The binder, a nanobody, covers a helical surface of an RNA polymerase sigma-70 region 2 domain-containing protein from Roseburia, where nonpolar side chains lie among charged and polar ones. All structures here are models, and each change in binding is a prediction rather than a measurement.

Target sequence: MDKHEFEQFVTEHGKDILRFCRMNAGSTERGNELYQDTMVKLLEKQKKLDAAQNIKSYAMQTAILLWKARKIRRRNRHF

Starting nanobody: QVQLVESGGGLVQAGGSLRLSCAASGFTGFVLSMGWYRQAPGKEREFVAAIDWGIDTPYYADSVKGRFTISRDNAKNTVYLQMNSLKPEDTAVYYCAVRVFDLDGGPRAYYYWGQGTQVTVSS

The predicted pose of the binder on its target:
């Protein structure tokens, strides 16, 4: 996936992914942190991602895995 | 290289207002988050407000909700903090903070900090 495809993906699906992150994390603050980390993970894999695949489902699965890992430790909000 | 230029700090009486700004430049890629932290003498840095890429709704520390408003101009990669109803306890160095994913850099997002701008609220 190139830069323009990724920007388009975030424009089309970012709000749904954010809502999903907030629901799983149980708060706006924690959900926003989860969303940002999910986006970073997608960006780290962007060259391997195919725009024709279900990237939204992959993003939501990624968010679940990151949330489970966080239950053991705290993270800074944004920074 | 990523550079942050902060402005807008100063001295103001309690109940007054200030507007901070921070412009980010020197990268190709995504600004994932833009926000503000503050640090009073002898205290740890604390979160104030942030706004994330792809999210129109910003978030705030409880201590500033209803008084501070964060906004961003994506075309200029600039974040603003409008601080109203200022209190002496808001006195601190305010740091612009951004999280950038550089498309030409390594495979990770990095955090960048401004030099800080002093805000002093007198009683």
């Amino acid at each position: 996936m190139d830069k323009h495809e990724f920007e388009q993906f975030v424009t089309e699906h970012g709000k749904d992914i954010l809502r999903f992150c907030r629901m799983n994390a149980g708060s706006t603050e924690r959900g926003n942190e989860l969303y940002q980390d999910t986006m970073v993970k997608l960006l780290e894999k962007q060259k391997k991602l195919d725009a024709a695949q279900n990237i939204k489902s992959y993003a939501m699965q990624t968010a679940i895995l990151l949330w489970k890992a966080r239950k053991i430790r705290r993270r800074n909000r944004h920074f | 290289q990523v550079q942050l230029v902060e402005s807008g700090g100063g001295l103001v009486q309690a109940g007054g207002s200030l507007r901070l700004s921070c412009a980010a430049s020197g990268f190709t890629g995504f600004v994932l988050s833009m926000g503000w932290y503050r640090q009073a003498p002898g205290k740890e840095r604390e979160f104030v407000a942030a706004i994330d890429w792809g999210i129109d709704t910003p978030y705030y520390a409880d201590s500033v909700k209803g008084r501070f408003t964060i906004s961003r101009d994506n075309a200029k990669n600039t974040v603003y903090l409008q601080m109203n109803s200022l209190k002496p306890e808001d006195t601190a160095v305010y740091y612009c903070a951004v999280r950038v994913f550089d498309l030409d850099g390594g495979p990770r997002a990095y955090y960048y900090w401004g030099q800080g701008t002093q805000v002093t609220v007198s009683s």

Residues are numbered sequentially along each chain, not by an antibody scheme. Each mutant is built on, and compared with, the best design so far, called the parent.

## Mutant 1: positions 32 and 101

With glutamine in place of Leu32 in CDR1 and tyrosine in place of Phe101 in CDR3, the nanobody is predicted to bind more weakly. In the parent, the backbone of Leu32 hydrogen-bonds to target Gln36, and Phe101 rests against target Leu43 and Glu44. The mutant has no reliable modelled position on the target, so its contacts cannot explain the loss. The starting design remains the parent.

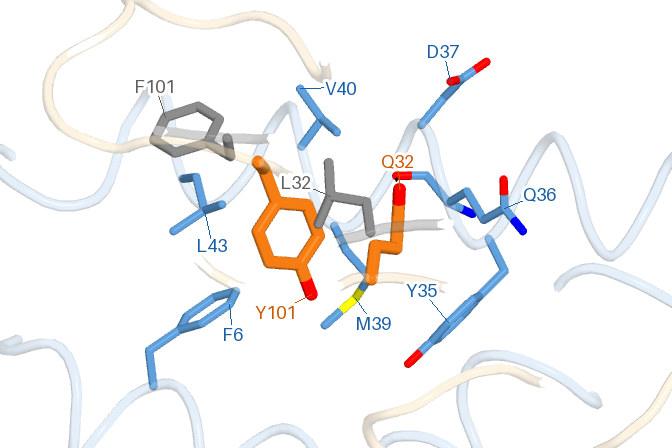
Gln32 and Tyr101 are shown near target Gln36, Val40 and Leu43, with old side chains in gray, new ones in orange and target residues in blue. Throughout, dashed lines are the polar contacts of just the one model drawn; the description keeps to bonds found in a majority of the models.

## Mutant 2: positions 57 and 101

Valine in place of Thr57 in CDR2, together with tyrosine in place of Phe101, is favored by the calculation. Thr57 only grazes target Arg22, whereas valine, similar in shape but nonpolar, settles against target Leu18. Tyr101 keeps the ring's contacts with target Leu43 and Glu44 and adds Val40. Either mutation could supply the gain, and both pass into the new parent. Since tyrosine is accommodated here, Gln32 is the likelier cause of the first mutant's result.

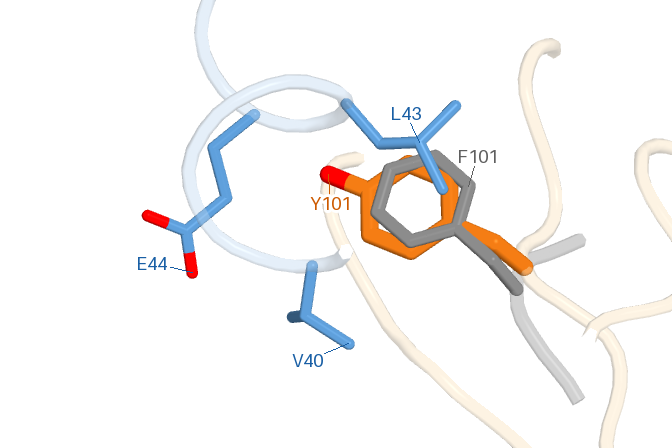
Tyrosine in place of Phe101 is shown with target Val40, Leu43 and Glu44.

## Mutant 3: positions 29 and 57

The calculation disfavors glutamate in place of Gly29 in CDR1 combined with aspartate in place of Val57. The backbone hydrogen bond from Gly29 to target Lys3 disappears, and Asp57 trades the contact with target Leu18 for a salt bridge to Arg22. The binder also shifts, drawing its Phe30 away from target Phe6 and Glu7. The salt bridge apparently cannot repay these losses, and neither mutation is kept.

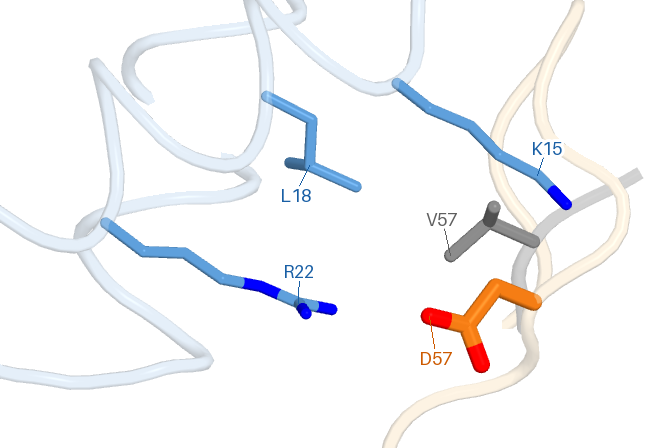
Aspartate in place of Val57 is shown with target Lys15, Leu18 and Arg22.

## Mutant 4: position 57

Leucine in place of Val57 is predicted to weaken binding. It still meets target Leu18, but the hydrogen bond between binder Asp52 and target Gln36 is lost. The longer side chain may nudge CDR2 out of position, suggesting that size matters here as well as nonpolar character. Valine stays.

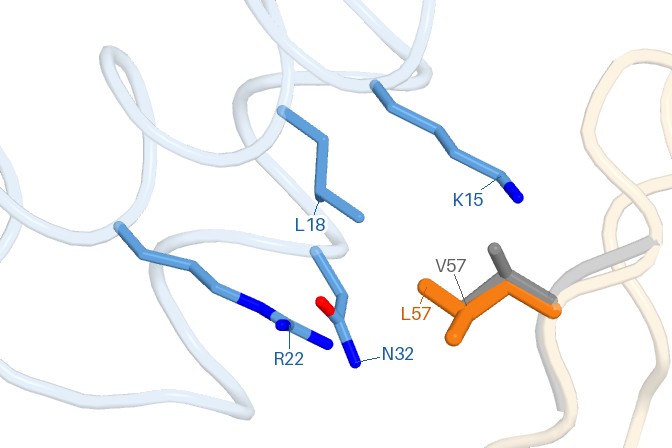
Leucine in place of Val57 is shown with target Lys15, Leu18, Arg22 and Asn32.

## Mutant 5: positions 107 and 111

A mutant with leucine in place of Pro107 and lysine in place of Tyr111, both in CDR3, is disfavored by the calculation. Pro107 lies against target Glu44, which leucine only brushes. Tyr111 leans on the target's terminal Phe79 and hydrogen-bonds to its backbone, while lysine finds no lasting partner. Binder Tyr101 also loses Glu44, perhaps because the loop is less well braced without proline. The parent is unchanged.

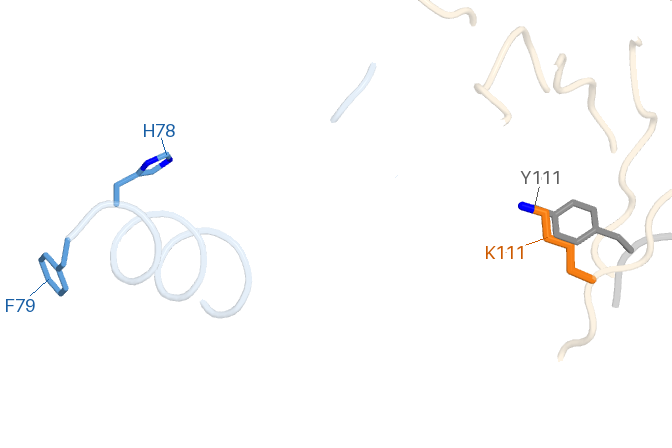
Lysine in place of Tyr111 is shown with target His78 and Phe79.

## Mutant 6: positions 29 and 103

Predicted binding is weaker with phenylalanine in place of Gly29 and arginine in place of Leu103 in CDR3. Phe29 gives up the backbone hydrogen bond to target Lys3 and gains no stable contact. Leu103 lies along that same lysine, whereas arginine brings its positive charge close to target Lys47, where repulsion is likely. Both mutations are dropped.

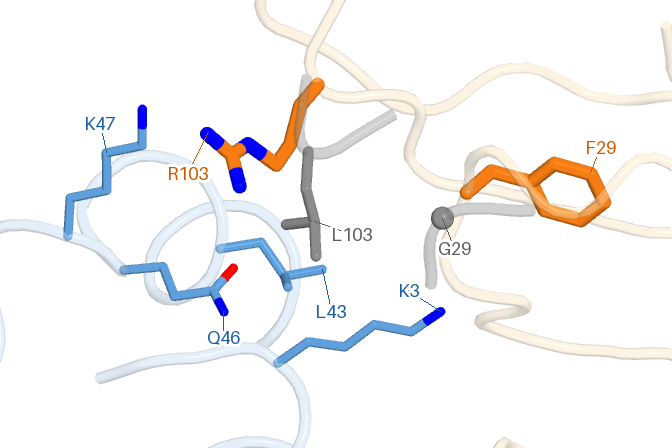
Arg103 and Phe29 are shown with target Lys3, Leu43, Gln46 and Lys47.

## Mutant 7: position 111

Isoleucine in place of Tyr111 is disfavored by the calculation. Lacking the ring and hydroxyl, it makes no hydrogen bond to target Phe79 and scarcely reaches it. This single mutation suggests that the tyrosine's contacts are useful, and that their loss also contributes to the result with lysine. Tyrosine is retained.

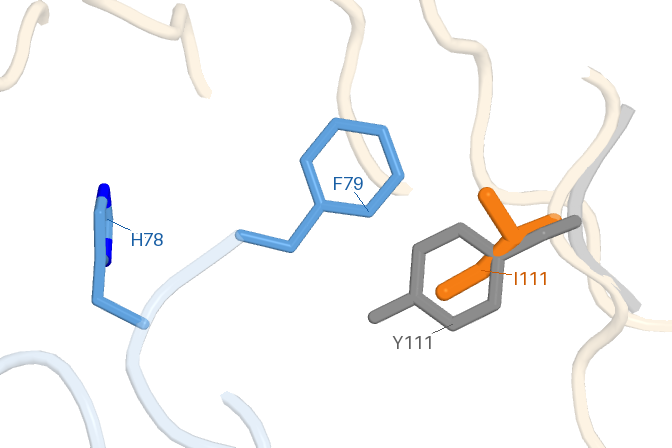
Isoleucine in place of Tyr111 is shown with target His78 and Phe79.

## Mutant 8: positions 33 and 108

With leucine in place of Ser33 in CDR1 and threonine in place of Arg108 in CDR3, the nanobody is predicted to bind more tightly. Ser33 has only a glancing contact with target Phe79, while leucine fits against target Gln36, although binder Tyr59 loses its hydrogen bond to that residue. Neither arginine nor threonine at 108 engages the target consistently. The contacts point to Leu33, but the two mutations are not tested apart. This mutant becomes the parent.

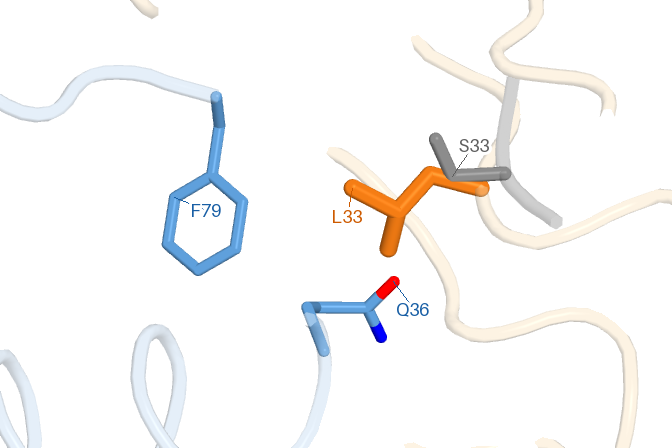
Leucine in place of Ser33 is shown with target Gln36 and Phe79.

## Mutant 9: position 101

Leucine in place of Tyr101 is predicted to bind much more weakly. It still reaches target Val40 and Leu43 but no longer Glu44. Binder Leu103 and Pro107 move onto Leu43 as Phe30 leaves it. The broad aromatic ring probably covers this patch in a way that a smaller, branched side chain cannot, so tyrosine stays.

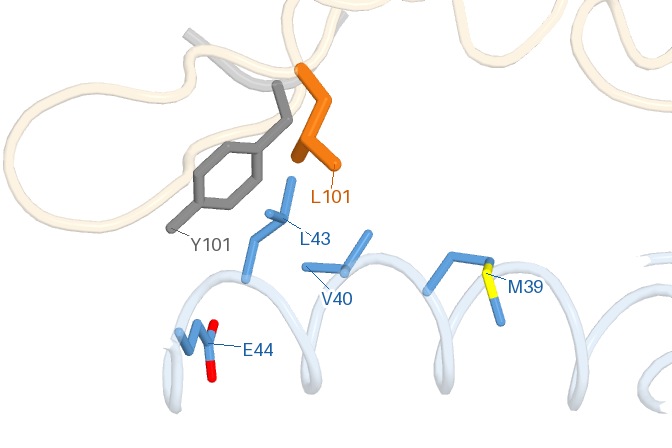
Leucine in place of Tyr101 is shown with target Met39, Val40, Leu43 and Glu44.

## Mutant 10: position 34

The calculation favors phenylalanine in place of Met34 in CDR1. Neither residue holds a contact with the target, so the interface does not explain the gain. This position usually faces the nanobody's core, where a ring might steady the loop. Phe34 is carried forward.

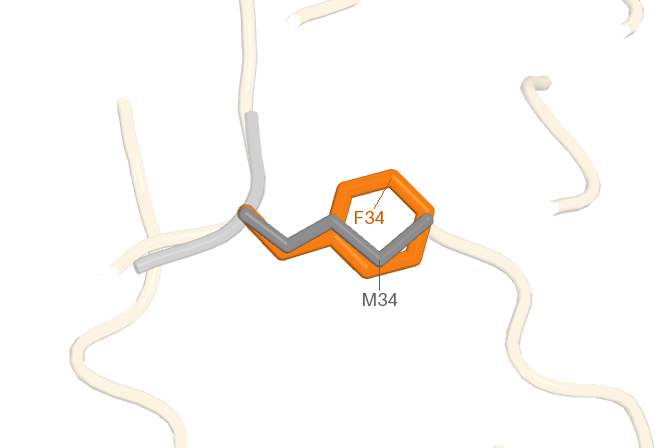
Phenylalanine in place of Met34 is shown, with no target residue close enough to draw.

## Mutant 11: positions 33 and 59

Methionine in place of Leu33, paired with histidine in place of Tyr59 in CDR2, is predicted to bind more weakly. Met33 still lies against target Gln36, and His59 keeps the contact with target Asn32 while adding a hydrogen bond to it. These contacts offer no clear reason for the decline, though methionine's flexibility or histidine's smaller ring may count against them. The parent stands.

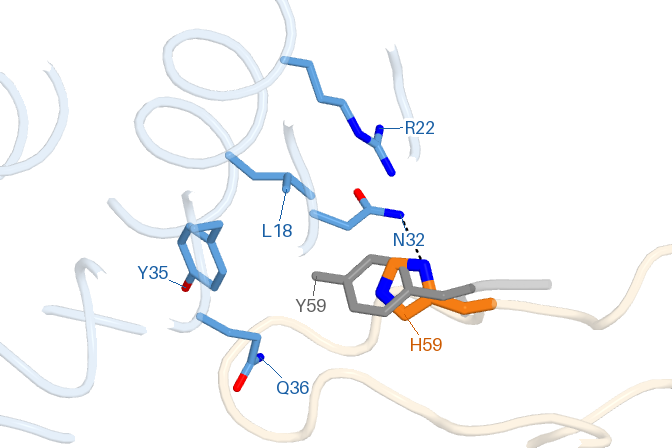
Histidine in place of Tyr59 is shown with target Leu18, Arg22, Asn32, Tyr35 and Gln36.

## Mutant 12: positions 52 and 55

Glutamate in place of Asp52 and valine in place of Ile55, both in CDR2, are together strongly disfavored by the calculation. Glu52 preserves the hydrogen bond to target Gln36 and extends against Leu18, Asn32 and Tyr35. Ile55 spans target Val10, Gly14, Lys15, Leu18 and Tyr35, but the shorter valine misses Val10 and Tyr35. Binder Val57 also loses target Lys15 and Leu18. A charged group may be intruding where nonpolar side chains fit better, and neither mutation is kept.

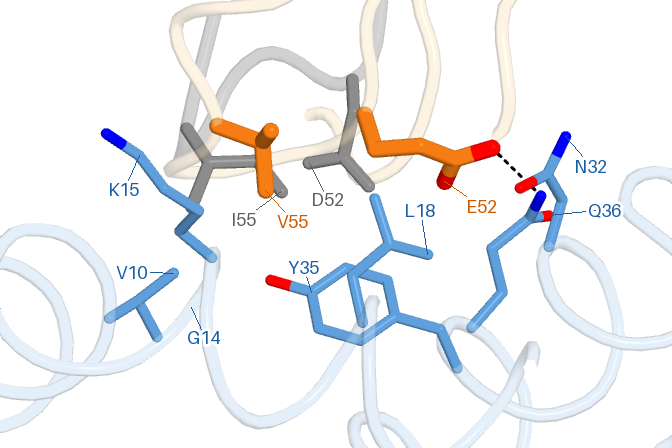
Val55 and Glu52 are shown with target Val10, Leu18, Tyr35 and Gln36.

## Mutant 13: positions 30 and 110

Tyrosine in place of Phe30 in CDR1, with lysine in place of Tyr110 in CDR3, leaves predicted binding about the same. The ring at 30 stays against target Phe6, Glu7 and Leu43, losing only Val10. Position 110 has no persistent target contact before or after. The parent is retained.

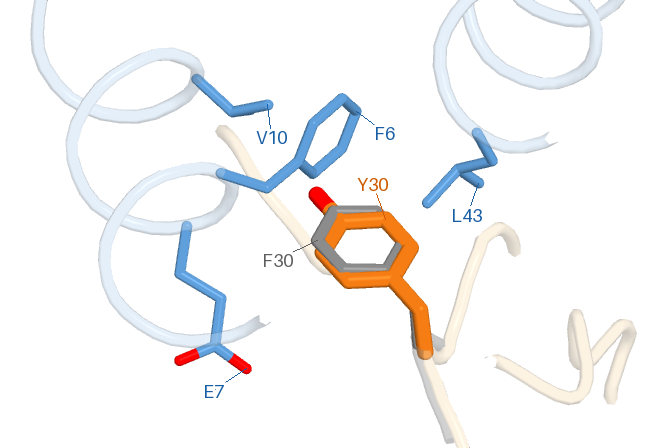
Tyrosine in place of Phe30 is shown with target Phe6, Glu7, Val10 and Leu43.

## Mutant 14: positions 29 and 55

The nanobody is predicted to bind far more weakly with glutamine in place of Gly29 and tryptophan in place of Ile55. In the parent, Gly29 just skims target Lys3, and Ile55 fills the space bounded by target Val10, Leu18 and Tyr35. The mutant cannot be placed dependably on the target. Tryptophan may be too bulky, but every mutant replacing Gly29 is also disfavored, so the cause is unresolved. Both mutations are discarded.

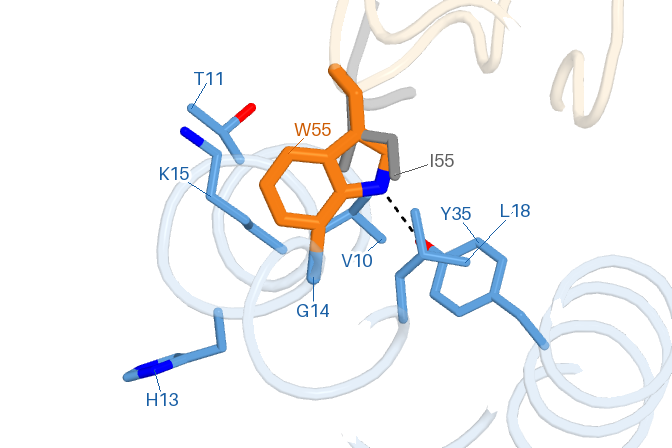
Tryptophan in place of Ile55 is shown with target Val10, Gly14, Lys15, Leu18 and Tyr35.

## Mutant 15: position 110

Lysine in place of Tyr110, on its own, makes no appreciable difference to the calculation. Again neither side chain engages the target. This implies that Tyr30 in mutant 13 is also roughly neutral, rather than masked by an opposing effect. The parent stays as it is.

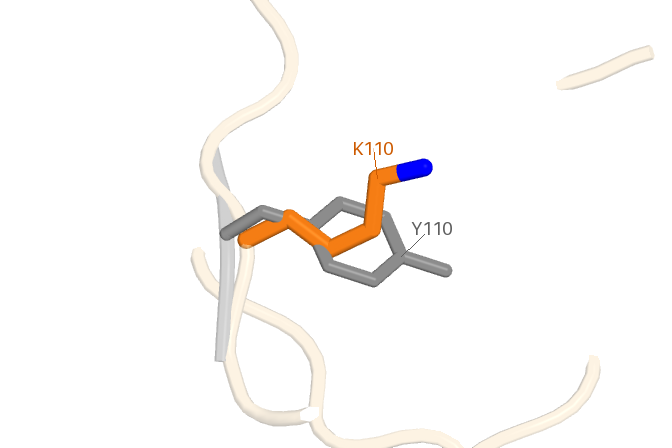
Lysine in place of Tyr110 is shown, with no target residue near enough to draw.

## Mutant 16: positions 32 and 101

Asparagine in place of Leu32, with tryptophan in place of Tyr101, is disfavored by the calculation. Leu32 lightly touches target Gln36, Met39, Val40 and Leu43, whereas Asn32 of the binder hydrogen-bonds to Gln36. Trp101 leaves target Val40 and Glu44 for Phe6, Val10 and Met39. The binder shifts, and its Phe30 loses target Phe6 and Leu43 while Ile55 loses Leu18. The larger ring may be competing for Phe30's site. Neither mutation is adopted.

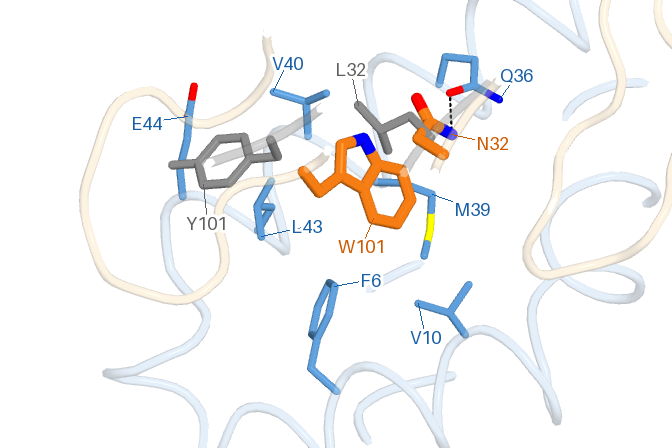
Trp101 and Asn32 of the binder are shown with target Phe6, Val10, Gln36, Val40 and Leu43.

## What the predictions favor

The best design is mutant 10, which carries Leu33, Phe34, Val57, Tyr101 and Thr108. It has a confidently modelled interface and is predicted to bind much more tightly than the starting nanobody.

Final sequence: QVQLVESGGGLVQAGGSLRLSCAASGFTGFVLLFGWYRQAPGKEREFVAAIDWGIDVPYYADSVKGRFTISRDNAKNTVYLQMNSLKPEDTAVYYCAVRVYDLDGGPTAYYYWGQGTQVTVSS

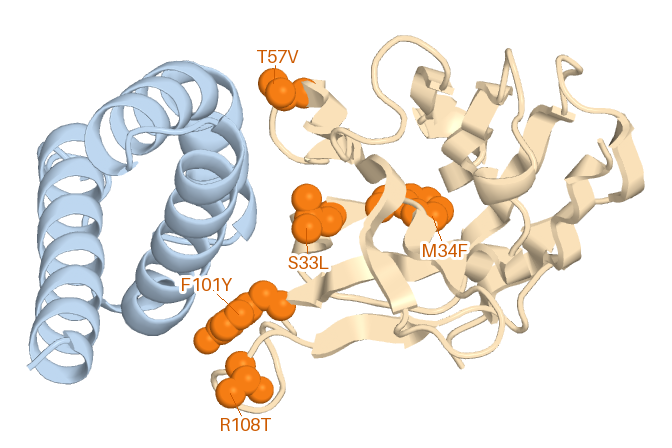
The final complex is shown with the target in pale blue, the binder in pale orange and side chains that differ from the start as orange spheres.

The predictions favor closely sized, mostly nonpolar side chains on this surface. Aromatic rings carry one side of the interface, with phenylalanine or tyrosine at binder position 30 against target Phe6, Glu7 and Leu43, and Tyr101 across Val40, Leu43 and Glu44. On the other side, Ile55 and the compact Val57 cover target Leu18 and its neighbors. Target Gln36 takes a hydrogen bond from binder Asp52 and a contact from Leu33, while binder Tyr59 meets target Asn32 and Leu103 meets Lys3. Tyr111 is worth keeping, Phe34 helps without touching the target, and position 110 tolerates lysine.

The clearest things to avoid are leucine at 57 or 101 and isoleucine at 111. Paired mutations argue, less directly, against replacing Gly29, making position 32 polar, resizing Asp52 or Ile55, putting tryptophan at 101, and placing positive charge near target Lys47. An added hydrogen bond or salt bridge does not by itself improve predicted binding, particularly when nonpolar contacts are lost with it.